Substitutions in a nanobody modelled against a Leptospira bis(5'-nucleosyl)-tetraphosphatase

The target is the symmetrical bis(5'-nucleosyl)-tetraphosphatase of Leptospira, possibly one domain of it: MSEDDWIEFFSKEVPKHITESRWQHCLRVANFAKRLSDLNHNQNQKKAYLAGILHDITKQKKTEFHLDLFGIKNLLDQVKTMPKEAYHAWSAPIYIEIEFGYQDASVFQAIRSHTMGGKNMGLLEKILYASDFLGSEYAGRQELFPFWVEKVEKDLNFGVNLKASQTINNLIESKRPISETTLETYHNSLPKNTE

The starting binder is a nanobody (VHH) of 121 residues: QVQLQESGGGLVQAGGSLRLSCAASRSTSIAYSMNWYRQPPGMQRELVATIAGRVNINYADSVKGRFTISRDRARNTVYLQMNSLKPEDTGVYYCNADFRDYLSSGRDNYWGQGTQVTVSS

Predicted starting complex, target first:
Amino acid sequence: MSEDDWIEFFSKEVPKHITESRWQHCLRVANFAKRLSDLNHNQNQKKAYLAGILHDITKQKKTEFHLDLFGIKNLLDQVKTMPKEAYHAWSAPIYIEIEFGYQDASVFQAIRSHTMGGKNMGLLEKILYASDFLGSEYAGRQELFPFWVEKVEKDLNFGVNLKASQTINNLIESKRPISETTLETYHNSLPKNTE
Amino acid sequence: QVQLQESGGGLVQAGGSLRLSCAASRSTSIAYSMNWYRQPPGMQRELVATIAGRVNINYADSVKGRFTISRDRARNTVYLQMNSLKPEDTGVYYCNADFRDYLSSGRDNYWGQGTQVTVSS
Repeated sequence: MSEDDWIEFFSKEVPKHITESRWQHCLRVANFAKRLSDLNHNQNQKKAYLAGILHDITKQKKTEFHLDLFGIKNLLDQVKTMPKEAYHAWSAPIYIEIEFGYQDASVFQAIRSHTMGGKNMGLLEKILYASDFLGSEYAGRQELFPFWVEKVEKDLNFGVNLKASQTINNLIESKRPISETTLETYHNSLPKNTE
Repeated sequence: QVQLQESGGGLVQAGGSLRLSCAASRSTSIAYSMNWYRQPPGMQRELVATIAGRVNINYADSVKGRFTISRDRARNTVYLQMNSLKPEDTGVYYCNADFRDYLSSGRDNYWGQGTQVTVSS
């Protein structure tokens, strides 16, 4: 199947697995990812769009669903230390491959990184990470949103840093733990100084 | 470990039909793909059809429109319906299960023993 065939199939399939509100979020993320892919000279805008519509397909599954998939792939030790809110980032690639037969290493790596980021993220990973924030209802309600969109379109690393910093601020305000991975994402996306 | 057993081969006249089955000794539900290959006399083995997940199905150009791959996950069985058979379809047909791990370059492949298909003119 071509990438266009996959986009058509998953646009009908993903809404069956999540609420309408979550599906609209996925569509916003997919559209931002496609646009950021174009602006950053990524020649595969269709993979960016696919990453967007796919990234949350297992988001609303119960914990047991994720753990069963992790057991099948021998990942239980690797996922022990991650927050439950990040499970779908790792279970979605497994589910998509096994259930539908879609496989793409770059799309799957972007999905795995979209919640907490990562050390040394590639272009598609950065695109999806930033797009997930821009597509969120939270971001869309902020007075600064049009400014954020403009800045991210001109500087993708600004978008990575924006999501990381906003995530950190939210966790501080709610007095929740901050993952080491999120902190690394913040540090690695700061503007470089030559001082 | 998975054992695969093909059946349904035989001798058929051109224009006829055959249905091949591949029974697995264990569940193949987590296999990346189930595949049919064939080896014509004196030639290399070639991919005929593949099914990955519920919907990702592909055929060699030489069999499109004539052959249909299908999968019964409950019975751990994969099928190849072969219609409008031609002498060129003669060969040994092999079932293959590919347990590719997308997180690494390692993978396990399992092969059946093969079933002979002979199409007479």

The site is largely helical and centres on target residues 97 to 103, flanked by W6, F9 and E13 on one side and by I72, P93, F108 and R112 on the other. At the start, the binder's CDR1 lies against target I72, E97, I98 and Q103. CDR2 covers target W6, F9, F100 and G101 and reaches the acidic pair E13 and E99, while CDR3 meets a surface that includes target L75, P93, I94, F108 and R112.

All structures and binding effects described here are computed, and none is measured. Numbering is sequential along each chain and follows no antibody scheme. Every substitution is in the binder, and each trial is compared with the baseline, the best design up to that point.

Trial 1, I30D, gives a predicted loss. Binder I30 in CDR1 rests against target I72 and I98, and with aspartate in its place the nanobody cannot be positioned reliably. Exchanging a hydrophobic contact for a charge beside two isoleucines is a plausible cost, although no dependable structure confirms it. The starting design remains the baseline.

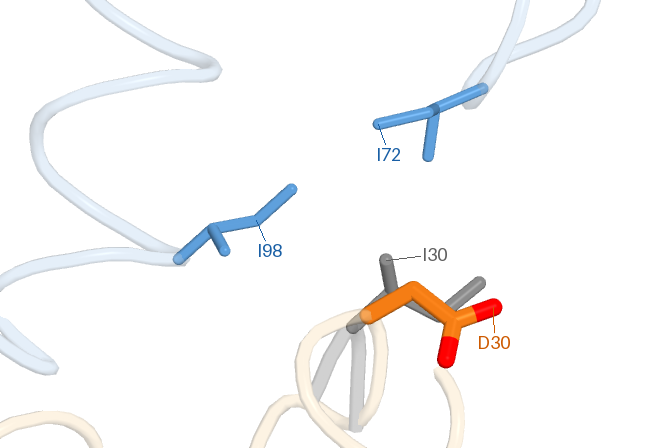
Binder I30D near target I72 and I98, with the old side chain in gray, the new one in orange and target residues in blue. Throughout, dashed lines are the polar contacts of just the one model drawn; the text follows the consensus of the predictions, so the two can differ.

In trial 2, D108Y leaves predicted binding essentially unchanged. Neither residue at this CDR3 position makes a lasting contact with the target. Elsewhere in the loop, binder Y102 picks up contact with target K73 and a hydrogen bond to R112, while binder L103 loses its contact with target R112. These changes may offset one another, and the substitution is not kept.

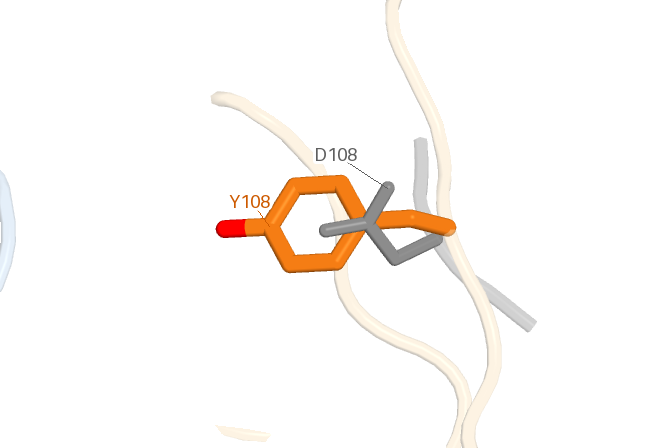
Binder D108Y, with no target residue close enough to be drawn.

Trial 3 combines I30D with S105G and yields a predicted gain. Binder D30 gives up the isoleucine's contacts with target I72 and I98 and forms a backbone hydrogen bond with target K73. Position 105 in CDR3 has no persistent target contact as either serine or glycine. Since I30D alone is unfavorable, S105G evidently matters in this pairing, perhaps because glycine lets CDR3 adopt a conformation compatible with the altered CDR1. S105G is not tested alone, so it is unknown whether the aspartate helps or is merely tolerated. Both substitutions enter the baseline.

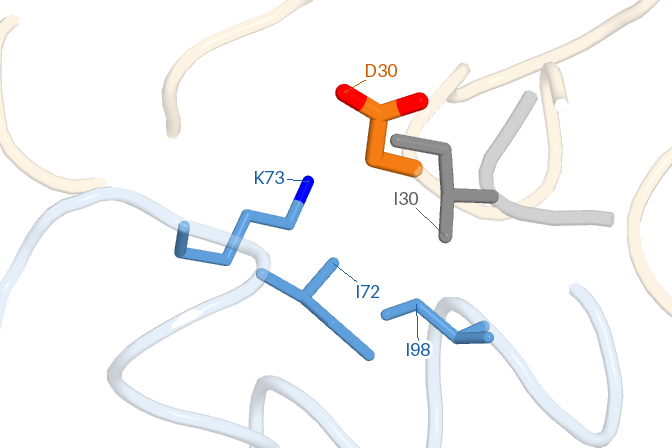
Binder I30D with target I72, K73 and I98.

A large predicted loss follows R100W in trial 4. Binder R100 in CDR3 only grazes target K73, yet the tryptophan variant has no well-defined placement on the target. So marginal a contact does not explain the size of the effect, and the bulky indole may instead disturb the shape of the loop. The arginine stays.

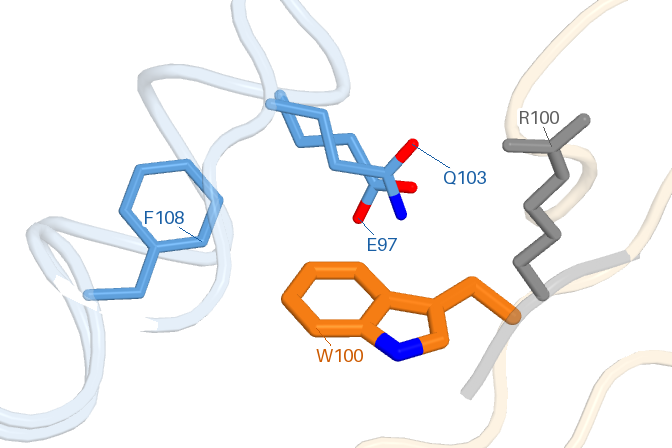
Binder R100W with target E97, Q103 and F108.

Trial 5, Y102E, also produces a large predicted loss. The ring of binder Y102 in CDR3 lies against target I94 in the baseline, whereas the glutamate variant cannot be placed with confidence. Glutamate removes a broad aromatic surface and brings a negative charge to a hydrophobic contact not far from target E97. Either effect could contribute, and the tyrosine is retained.

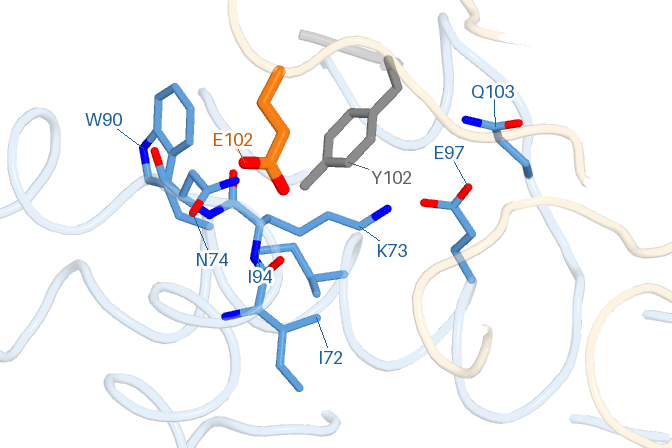
Binder Y102E laid onto the earlier design's pose, with target I72, K73, N74, W90, I94, E97 and Q103.

With S29V, trial 6 brings a large predicted gain. Serine and valine at this CDR1 position both make only glancing contact with target I98, so the contacts do not account for the improvement. Valine may be a better match than a hydroxyl group for the nonpolar surface of target I72 and I98, and its branched side chain may also restrain the loop. V29 is carried forward.

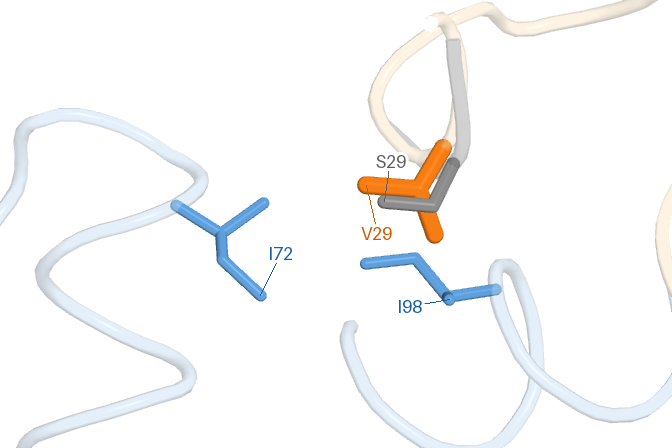
Binder S29V with target I72 and I98.

Trial 7 applies R100W to the new baseline, and the result is a predicted loss. Here neither arginine nor tryptophan holds a contact with the target. The difference appears at nearby binder Y102, which gains contact with target F108 but loses both its contact with I94 and a hydrogen bond to R112. Together with trial 4, this suggests that position 100 influences how CDR3 is presented. R100 is again kept.

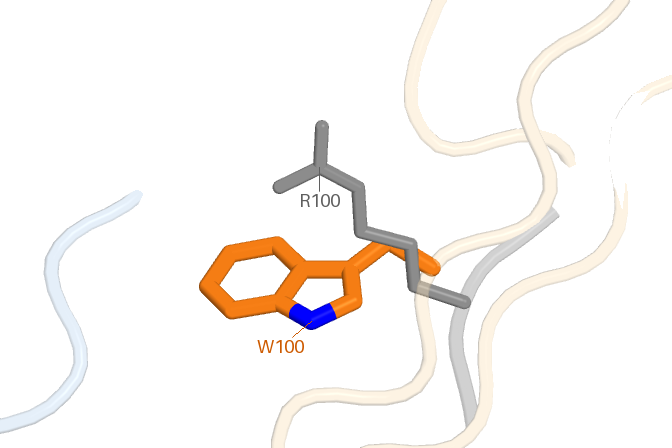
Binder R100W, with no target residue near enough to be shown.

In trial 8, D30E and G53Q together cause a large predicted loss. In the baseline, binder D30 has its backbone hydrogen bond with target K73, and binder G53 in CDR2 skims the target stretch from E97 to G101. The variant has no trustworthy pose. A glycine so close to the target probably leaves little room for a glutamine side chain, but the longer acid at position 30 may also be responsible. Neither substitution is adopted.

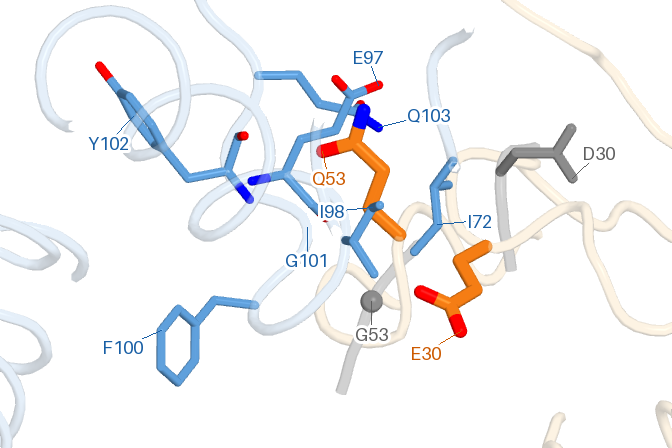
Binder G53Q and D30E laid onto the earlier design's pose, with target I72, E97, I98, F100, G101, Y102 and Q103.

Trial 9 pairs V29Y with V55W, at a large predicted loss. Binder V29 lies at the edge of target I98, and binder V55 in CDR2 nestles against the aromatic cluster of target W6, F9 and F100. With both valines enlarged, the model finds no convincing arrangement of the complex. Crowding is a reasonable inference, particularly within the cluster, although the two substitutions cannot be separated. Both valines stay.

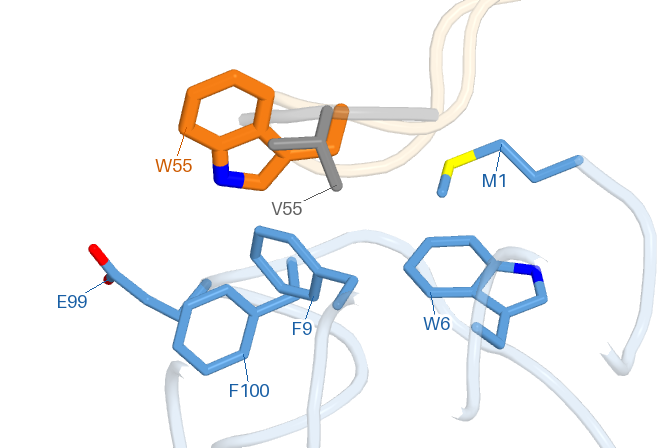
Binder V55W with target M1, W6, F9, E99 and F100.

R54L, in trial 10, leads to a predicted loss. Binder R54 in CDR2 lies along target E99, forms a salt bridge with it and shares a hydrogen bond with it between the two backbones. Leucine preserves only the backbone bond. The loss probably reflects the removal of a long, positively charged side chain from an acidic part of the site, and the baseline is unchanged.

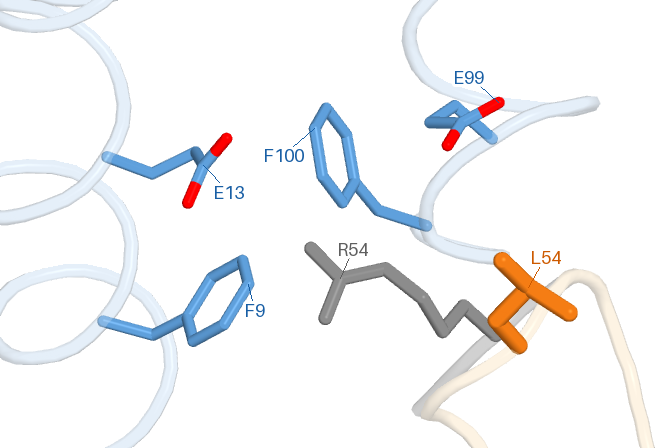
Binder R54L with target F9, E13, E99 and F100.

Trial 11 tests R54Y and likewise returns a predicted loss. Tyrosine keeps the backbone hydrogen bond with target E99 but replaces neither the salt bridge nor the side-chain contact. In addition, binder Y32 loses a hydrogen bond to target Q103, and binder Y102 loses contact with target I94. An aliphatic and an aromatic replacement both fall short, which points to the charge as the useful feature. R54 is retained.

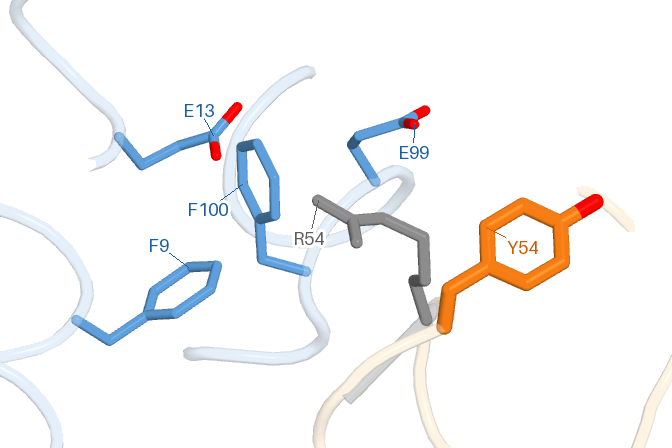
Binder R54Y with target F9, E13, E99 and F100.

In trial 12, V55D with N56L results in a large predicted loss. In the baseline, binder V55 meets the target's aromatic cluster, while binder N56 touches target W6 and G101 and hydrogen-bonds to the G101 backbone. The variant's position on the target is uncertain. Aspartate would place a charge among aromatic rings, and leucine has no side-chain group for the hydrogen bond, so either could be harmful. The pair is discarded.

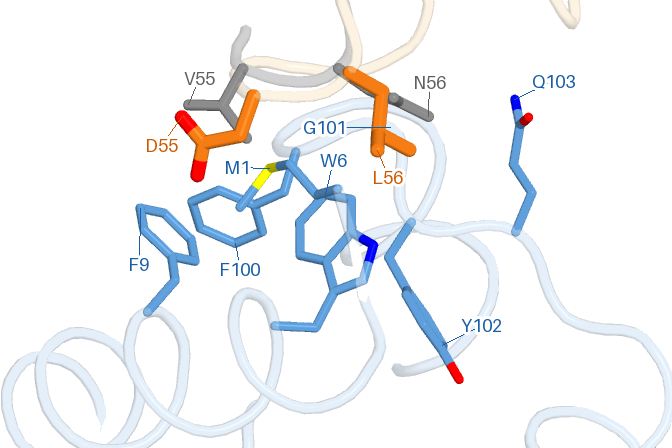
Binder N56L and V55D laid onto the earlier design's pose, with target M1, W6, F9, F100, G101, Y102 and Q103.

Trial 13 introduces Y32F and G106A, for a predicted gain. Binder Y32 in CDR1 lies against target Q103 and hydrogen-bonds with it. Phenylalanine gives up that bonding but rests against both target E97 and Q103, and binder V29 now makes contact with target I72. Position 106 in CDR3 remains without a stable target contact. The ring may settle better without its hydroxyl, or alanine may stiffen CDR3, and the trial cannot distinguish the two. Both substitutions join the baseline.

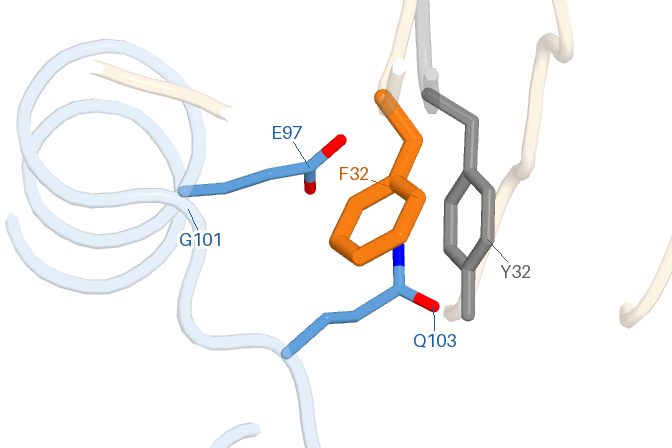
Binder Y32F with target E97, G101 and Q103.

The outcome of trial 14, N56K with N58I in CDR2, is a large predicted loss. Binder K56 still reaches target W6 and G101 but lacks the asparagine's hydrogen bond to the G101 backbone. Binder N58 only brushes target M1, and isoleucine makes no sustained contact. Three binder residues elsewhere also let go: V29 of target I72, A52 of target G101, and framework R73 of its hydrogen bond to the target I98 backbone. The N56 bond may help seat the wider interface, although N58I could share in the loss. Neither is kept.

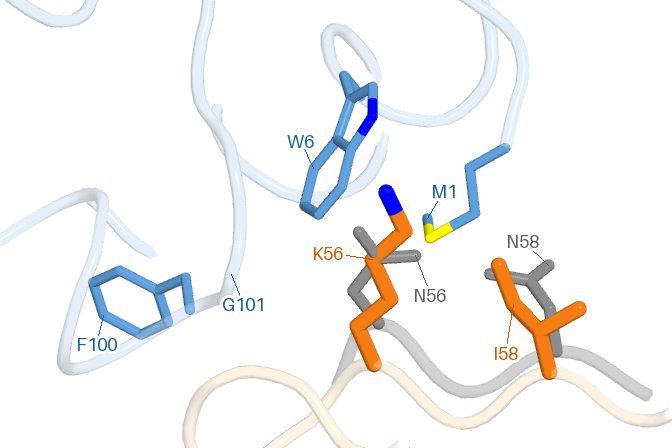
Binder N56K and N58I with target M1, W6, F100 and G101.

Trial 15, N56L with R100P, incurs a large predicted loss. The nanobody shifts on the target, and binder L56 keeps none of the asparagine's interactions with target W6 and G101. Binder R100 lies against target Q103 in this baseline, whereas proline only grazes target S174. Binder V29, F32 and A52 lose their contacts with target I72, Q103 and G101, respectively. The missing hydrogen bond and proline's constraint on the CDR3 backbone are both plausible causes. The baseline stands.

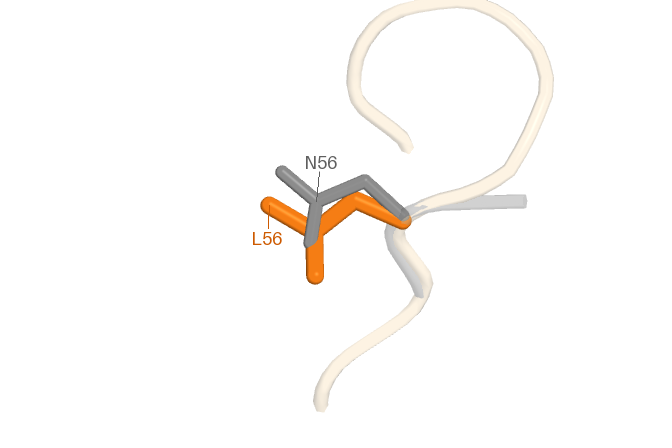
Binder N56L, with the old binder laid onto the new pose and no target residue close enough to be drawn.

In trial 16, the reversion V29S gives a predicted loss. Binder V29 rests against target I72, while serine retains only a faint contact with target I98. This agrees with trial 6 and supports a small hydrophobic side chain at this position, so valine is kept.

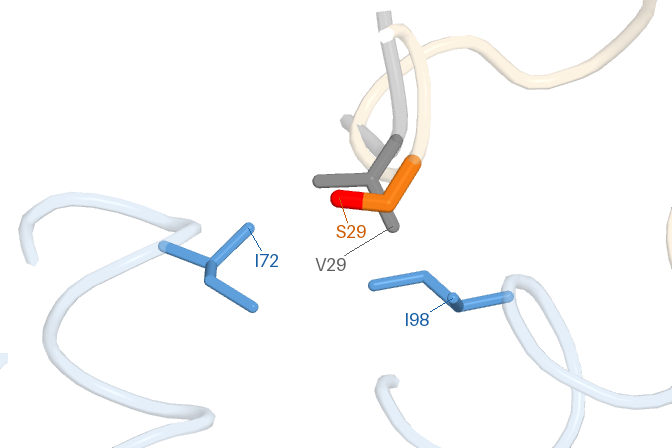
Binder V29S with target I72 and I98.

The best design overall is that of trial 13, which carries S29V, I30D, Y32F, S105G and G106A. It shows a large predicted gain over the start, and its interface is modelled with confidence.

Its sequence is: QVQLQESGGGLVQAGGSLRLSCAASRSTVDAFSMNWYRQPPGMQRELVATIAGRVNINYADSVKGRFTISRDRARNTVYLQMNSLKPEDTGVYYCNADFRDYLSGARDNYWGQGTQVTVSS

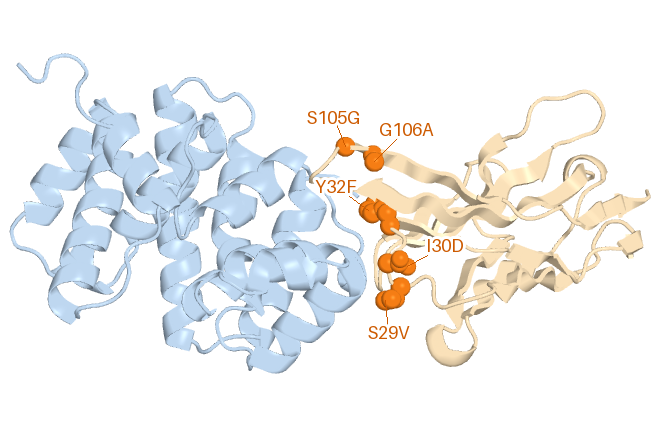
The whole final complex, with the target in pale blue, the binder in pale orange and the side chains that differ from the start as orange spheres.

Against this target, the predictions favor keeping CDR2 as it starts. Binder R54 supplies a positive charge to target E13 and E99, V55 offers a compact hydrophobic group to target W6, F9 and F100, and N56 provides an amide for the target G101 backbone, with the small A52 and G53 close alongside. The evidence is direct for position 54, whereas positions 53, 55 and 56 are changed only in pairs.

In CDR1, the predictions favor valine at 29 beside target I72, the best-supported improvement. An aromatic ring at 32 covers target E97 and Q103, with phenylalanine favored in the company of A106, and D30 near target K73 is favored only together with G105. In CDR3, they favor R100, which lies against target Q103, and the aromatic Y102, which in the final model meets target P93, A105 and F108. Binder L103 against target R112 and framework R73 at the target I98 backbone complete the interface but are untested.

The changes that the predictions disfavor are an uncharged residue at 54, glutamate at 102, tryptophan at 100 and serine at 29. With less certainty about the individual cause, they also argue against bulk at 29, 53 or 55, a charge at 55, proline at 100 and any replacement of N56 that gives up its hydrogen bond.